Q: The target is a type II toxin-antitoxin system PemK/MazF family toxin from the Terrabacteria group: MSQLLRGRIYRALPAGFDVDHYFVVVSNNARNRALPSVLAVRLTTRPKPVLSSIVEIPPDEVLSGRAVCDDVYELWDDEVRQDVGALSPATIRAIGEGLQAALGL

The starting nanobody, numbered sequentially along its chain, is: QVQLVESGGGLVQPGGSLRLSCVDSRSIDIRLIHNWYRQAPGKERELVAALFPNGSTNYADSVKGRFTISRDNAKNTVYLQMRDLKPEDTAVYYCNLESVSDVGNAPWGQGTQVTVSS

This is the structural model for those sequences.
Amino acid sequence: MSQLLRGRIYRALPAGFDVDHYFVVVSNNARNRALPSVLAVRLTTRPKPVLSSIVEIPPDEVLSGRAVCDDVYELWDDEVRQDVGALSPATIRAIGEGLQAALGL
Amino acid sequence: QVQLVESGGGLVQPGGSLRLSCVDSRSIDIRLIHNWYRQAPGKERELVAALFPNGSTNYADSVKGRFTISRDNAKNTVYLQMRDLKPEDTAVYYCNLESVSDVGNAPWGQGTQVTVSS
Repeated sequence: MSQLLRGRIYRALPAGFDVDHYFVVVSNNARNRALPSVLAVRLTTRPKPVLSSIVEIPPDEVLSGRAVCDDVYELWDDEVRQDVGALSPATIRAIGEGLQAALGL
Repeated sequence: QVQLVESGGGLVQPGGSLRLSCVDSRSIDIRLIHNWYRQAPGKERELVAALFPNGSTNYADSVKGRFTISRDNAKNTVYLQMRDLKPEDTAVYYCNLESVSDVGNAPWGQGTQVTVSS
């Protein structure tokens, strides 16, 4: 059962990566408590096309850049290196809208 | 190549204090994550403290309440204030700068040795 929480940023090294990256957990907490892993999207500062599925993280958050809702990753608790902090409710809502855009919901 | 210089280490008794400094010859980029790591002999390098662009901080559990990371932009310096030092804190301490997309790409400097013994 995962202890990771929706709306928090974690520094982690999941399978398929060779260096740590920063991820925002996007899966709901009831599901997170019931299963051993969570679903997350990666933060980046690299240039990206303008799409509603690529959500800007404002500079007043703990980390800024973009959340790429087009790429959903599975994270396990033992892959997490650091619990960075929570995003604001407004930014979490914006990421939810980006996931809806990516998934056609 | 990034040139970060760590200093302020030394020999200290248990319960003592040290303040480490990390100077960037180019200027502090406040958009980056400023980290302190340490590496004890025979152990892997571990993240000790982080200072994020919004000013918030994060610490390893082993140092919480004893270590404080801070930044002085006028002096291009990041500090690690260490209090209540324990023998387990003995290590070479390193600073680095990371962006969200560049974790692990910066070269390490020489570090500064902290030795806690009676």

A: All structures and binding outcomes here are computed, not measured.

Q: Is F52Y+V103P likely to make the binder stickier toward the target?

A: No, likely less sticky, so both edits are dropped. In CDR2, Phe52 rests against the target's Val62, Leu63 and Val84. Tyrosine loses Leu63 and hydrogen-bonds to the target's Gln82, while the binder's Asn58 loses its own bond to that residue. In CDR3, Pro103 keeps valine's contacts with the target's Asp20 and Tyr22. Either edit could be responsible.

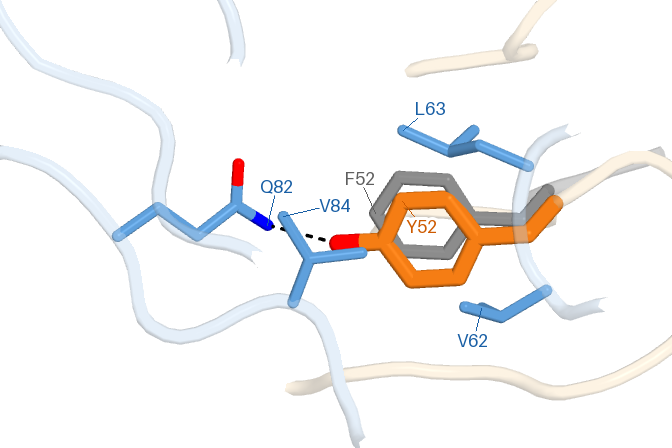
F52Y beside Val62, Leu63, Gln82 and Val84, with the old side chain gray, the new one orange and target residues blue. Each close-up shows one of several predicted models, with close polar atoms joined by dashes; some don't hold up in repeat predictions, and the text doesn't count them.

Q: Is predicted binding impaired by S56F+N58L?

A: Yes, impaired. In CDR2, Ser56 only grazes the target's Val62, whereas phenylalanine lies against Val62 and Val84. Leu58 meets the target's Tyr22, Gln82 and Val84 but cannot make asparagine's hydrogen bonds to Gln82 and the Asp83 backbone. The binder also docks differently, so the added hydrophobic bulk may not suit the original arrangement.

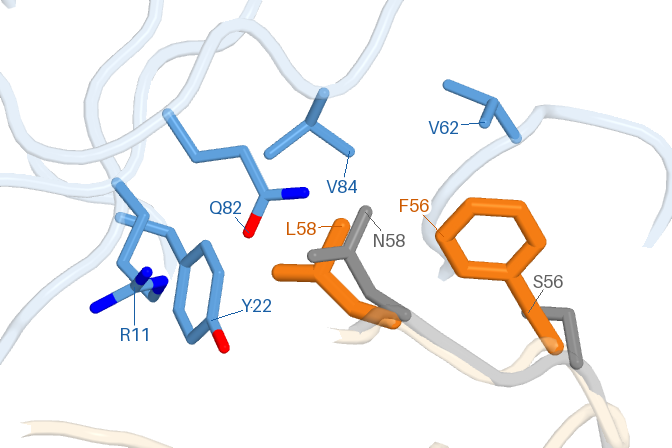
S56F+N58L near the target's Tyr22, Val62, Gln82 and Val84, with the old binder laid onto the new pose.

Q: How does P53W change affinity for the target?

A: It probably lowers it. Pro53 in CDR2 brushes the target's Val62 and Leu63, while tryptophan leans on Pro59, Leu63 and Ser64. The contacts don't explain the loss, but covering more of this loop is evidently not enough.

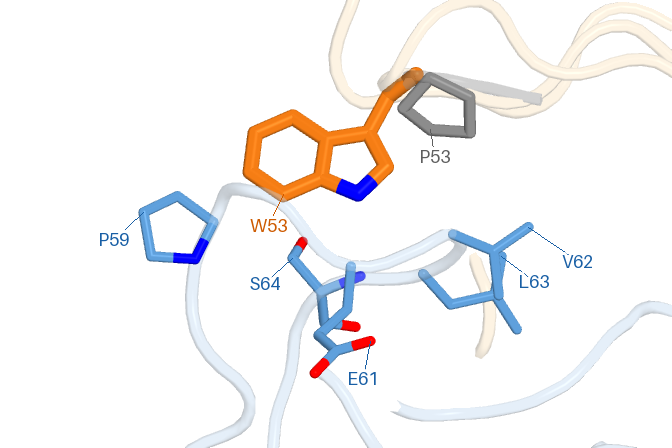
P53W beside the target's Pro59, Val62, Leu63 and Ser64.

Q: Is the N58Y variant predicted to strengthen or weaken binding?

A: It is predicted to weaken it greatly. Asn58 hydrogen-bonds to the target's Gln82 and Asp83 backbone; with tyrosine, no reliable docking emerges. The ring may be too large to sit so close to that strand.

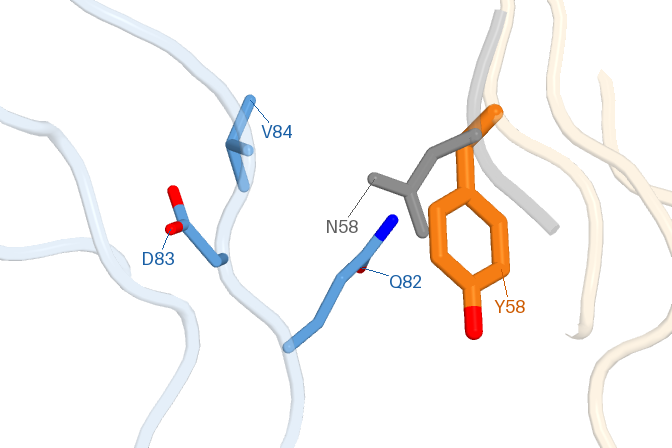
N58Y with the target's Gln82, Asp83 and Val84.

Q: Is F52G+S56V likely to make the binder stickier?

A: No, likely far less sticky, and its placement becomes uncertain. Glycine removes the ring that covers the target's Val62, Leu63 and Val84, and valine replaces a serine at the edge of Val62. Losing that hydrophobic cover is a plausible cause, though the edits aren't separated.

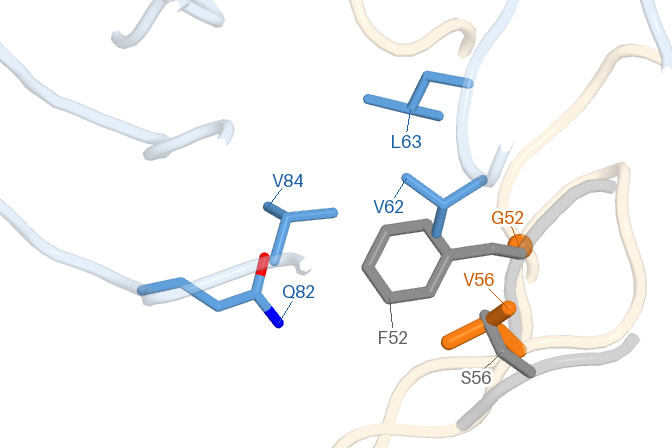
F52G+S56V laid onto the earlier pose, near the target's Val62, Leu63, Gln82 and Val84.

Q: Is modelled binding impaired by V100I?

A: No, it's preserved at about the same level, and the starting design remains the incumbent. Val100 in CDR3 nestles against the target's Tyr22, Leu43 and Leu63. Isoleucine keeps these and also reaches Thr44 and Thr45, so the site seems to accept an extra carbon without rewarding it.

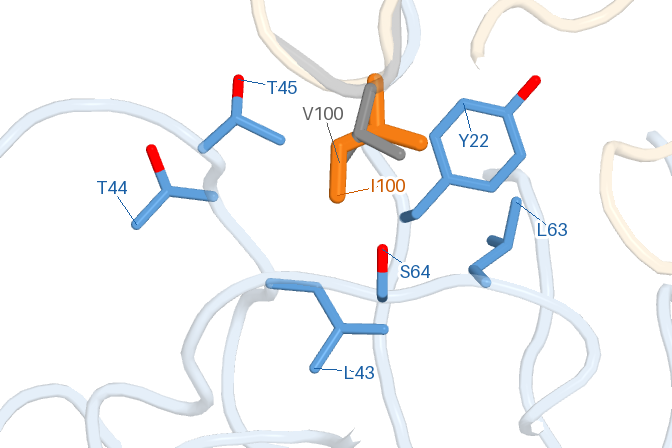
V100I among the target's Tyr22, Leu43, Thr44, Thr45 and Leu63.

Q: How does R31S+N58S change affinity?

A: It probably raises it, and this becomes the incumbent. Position 31 in CDR1 has no lasting target contact with either side chain. Ser58 gives up the hydrogen bond to the target's Gln82 but still touches it and keeps the bond to the Asp83 backbone. The binder's framework Leu47 now meets Gln82 too. A small polar residue may fit this strand better, though R31S could contribute.

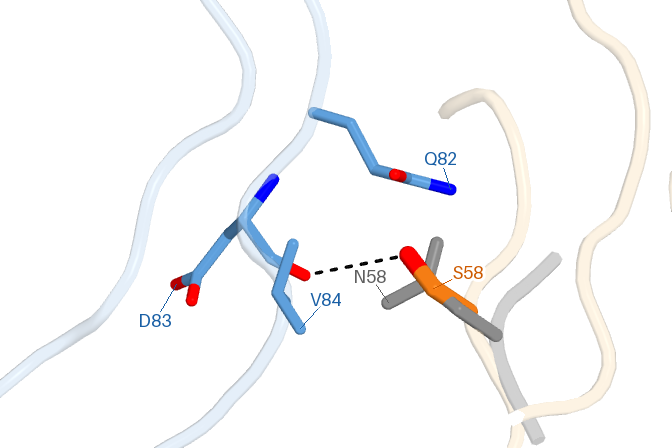
N58S beside the target's Gln82, Asp83 and Val84.

Q: Is S101G+D102L predicted to strengthen or weaken binding?

A: To weaken it sharply. In CDR3, Ser101 hydrogen-bonds to the target's Thr44, Thr45 and Arg46, and Asp102 forms a salt bridge with Arg46. Glycine merely skims Thr45, and leucine finds no stable partner. Dismantling this polar network probably explains the drop, with each edit's share unknown.

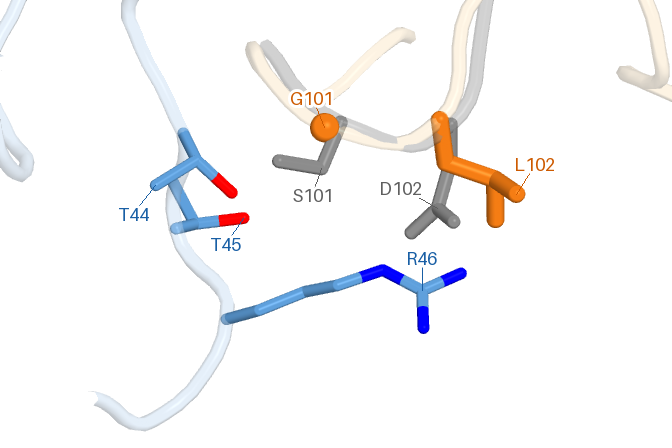
S101G+D102L near the target's Thr44, Thr45 and Arg46.

Q: Is S56D likely to make the binder stickier?

A: No, likely much less sticky, with no dependable pose. Ser56 makes only glancing contact with the target's Val62, so there is little to lose directly. The negative charge may be unwelcome beside a hydrophobic residue in a loop that also carries Asp60 and Glu61.

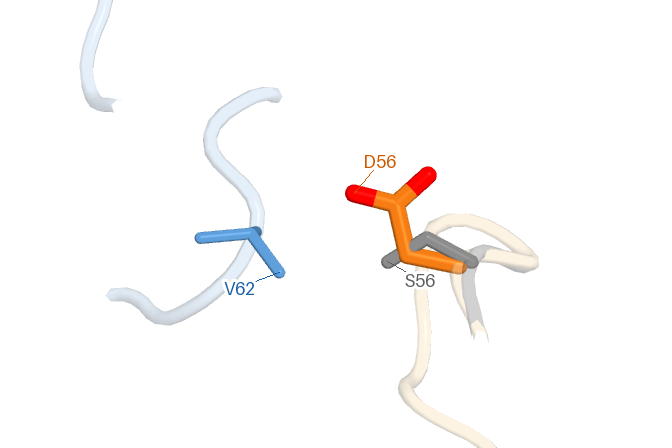
S56D laid onto the earlier pose, beside the target's Val62.

Q: Is computed binding impaired by S58Y+V100I?

A: Yes, severely. Tyr58 still touches the target's Gln82 but loses serine's bond to the Asp83 backbone, and the binder's Leu47 leaves Gln82. Ile100 keeps valine's contacts and adds the target's Thr45. On the starting design, isoleucine alone is neutral and tyrosine alone very harmful, so tyrosine is the likelier cause.

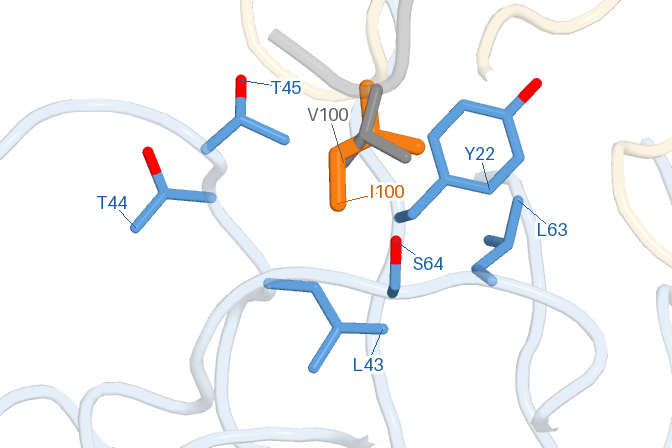
V100I with the target's Tyr22, Leu43, Thr44, Thr45 and Leu63.

Q: How does A50W+F52L change affinity?

A: It probably lowers it a great deal, and the complex cannot be modelled with confidence. Ala50 in CDR2 just reaches the target's Gln82, so tryptophan may crowd that strand. Leucine may also cover the target's Val62, Leu63 and Val84 less well than phenylalanine does. Either or both could matter.

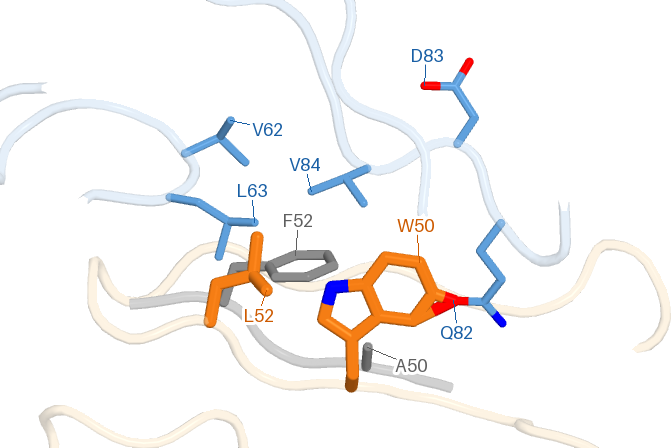
A50W+F52L near the target's Val62, Leu63, Gln82, Asp83 and Val84.

Q: Is V100E predicted to strengthen or weaken binding?

A: To weaken it greatly, leaving no trustworthy pose. Val100 is now surrounded by the target's Tyr22, Leu43, Thr44 and Leu63. Burying a carboxylate in this mostly hydrophobic site is probably costly, which fits with isoleucine being tolerated.

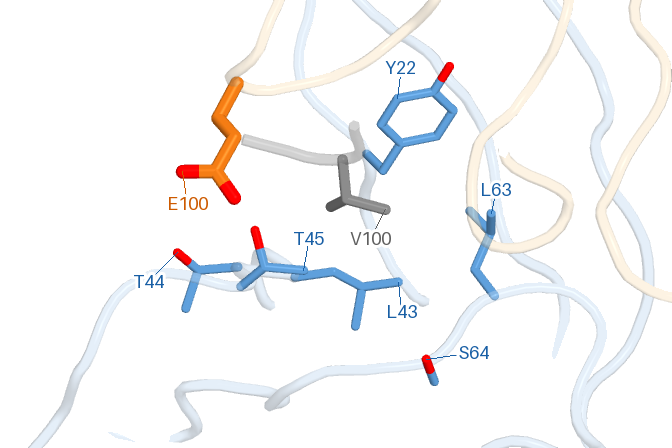
V100E laid onto the earlier pose, among the target's Tyr22, Leu43, Thr44 and Leu63.

Q: Is P53K likely to make the binder stickier?

A: Yes, likely stickier, and it joins R31S+N58S in the incumbent. Where proline makes only faint contact, lysine lies along the target's Pro59 and Leu63 and hydrogen-bonds to Ser64 and the Pro59 backbone. Its own backbone also bonds to that of the target's Val62. Unlike tryptophan, it has a flexible chain with a charged tip, which may suit this acidic loop.

Elsewhere, the binder's Ser99 gains a bond to the target's Thr45, while Ile33 and Phe52 lose touch with the target's Leu63, and Val103 with its Tyr22.

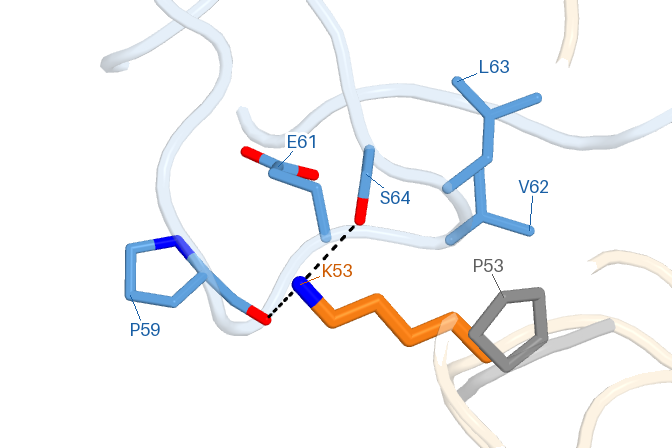
P53K beside the target's Pro59, Val62, Leu63 and Ser64.

Q: Is predicted binding impaired by S56T+E98R?

A: Yes, heavily. Thr56 sits more firmly against the target's Val62 than serine does. In CDR3, Glu98 forms a salt bridge with the target's Arg11, and arginine puts a like charge there instead. That repulsion probably outweighs its new contacts with the target's Asp20 and Tyr22, although threonine may share the blame.

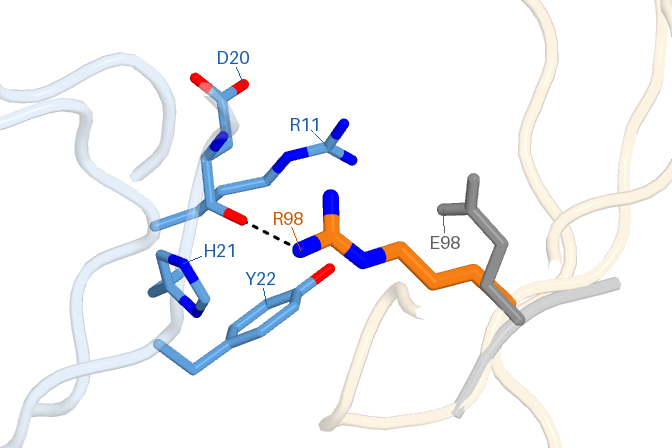
E98R near the target's Arg11, Asp20 and Tyr22.

Q: How does F52Y+S99T change affinity?

A: It probably raises it, and both edits enter the incumbent. Tyr52 keeps phenylalanine's contacts with the target's Val62 and Val84 and adds a hydrogen bond to Gln82. Thr99 in CDR3 touches and bonds to the target's Thr45, as serine does.

F52Y fares worse in the first trial, but here V103P is absent, and the binder has neither an Asn58 bond to Gln82 nor a Phe52 contact with Leu63 to lose. Context may matter, though neither edit is tested alone.

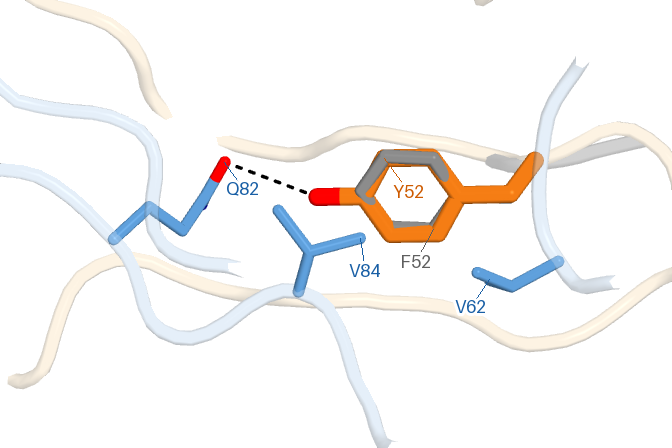
F52Y beside the target's Val62, Gln82 and Val84.

Q: Is N54R predicted to strengthen or weaken binding?

A: To weaken it greatly, and no convincing pose remains. Asn54 in CDR2 tucks against the target's Glu61 and Val62. Arginine might seem a natural partner for Glu61, but it may be too long or may disturb the binder's loop.

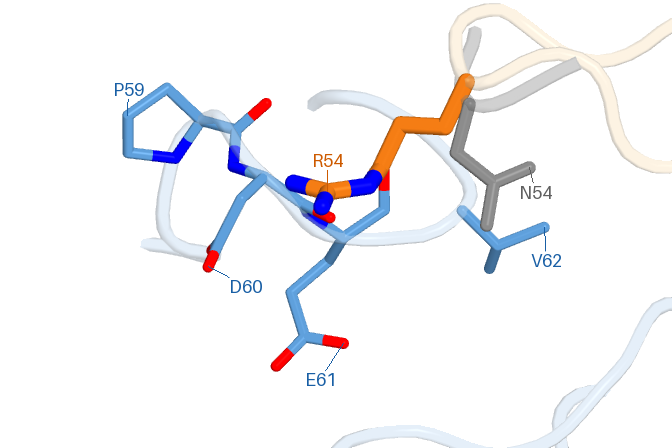
N54R laid onto the earlier pose, near the target's Asp60, Glu61 and Val62.

Q: Is K53A likely to make the binder stickier?

A: No, likely less sticky, so lysine stays. Alanine loses the hydrogen bonds to the target's Pro59, Val62 and Ser64 and only brushes Val62. The binder's Ile33 and Tyr52 pick up the target's Leu63, but Thr99 loses Thr45, and Ser58 trades the Asp83 backbone for Gln82. This suggests that lysine's side chain itself helps, beyond simply replacing proline.

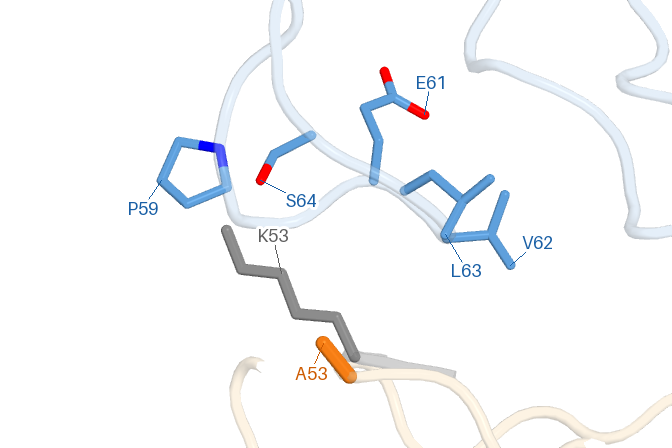
K53A beside the target's Pro59, Val62, Leu63 and Ser64.

Q: Which design comes out best?

A: The one carrying R31S+F52Y+P53K+N58S+S99T, which has a confidently modelled interface and is predicted to bind far better than the start: QVQLVESGGGLVQPGGSLRLSCVDSRSIDISLIHNWYRQAPGKERELVAALYKNGSTSYADSVKGRFTISRDNAKNTVYLQMRDLKPEDTAVYYCNLETVSDVGNAPWGQGTQVTVSS

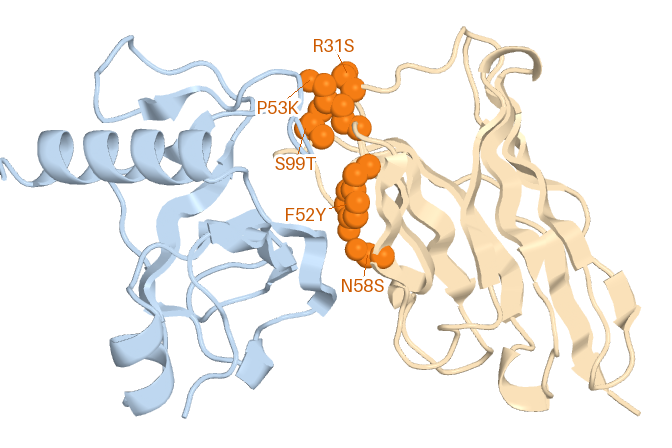
The final complex, with the target pale blue, the binder pale orange and side chains that differ from the start as orange spheres.

Q: What does this target want from a binder?

A: In CDR2, the predictions favor an aromatic ring at 52 over the target's Val62 and Val84, and lysine at 53 bonding to the loop from Pro59 to Ser64. They also favor compact polar residues at 54, 56 and 58, the last reaching the target's Asp83 backbone.

In CDR3, they favor glutamate at 98 facing the target's Arg11, and valine or isoleucine at 100 against its Tyr22, Leu43 and Leu63. Small hydroxyl side chains at 99 and 101 suit the target's Thr44 to Arg46 stretch, with Asp102 best retained. The binder's Ile33 and Val103 add contact with the target's Tyr22, while framework Tyr37 and Leu47 meet its Arg11.

The predictions disfavor tryptophan or alanine at 53, arginine at 54, tyrosine at 58 and negative charge at 56 or 100. From paired edits, and so less certainly, they also disfavor bulk at 50, losing the ring at 52, reversing the charge at 98 and stripping the polar groups from 101 and 102.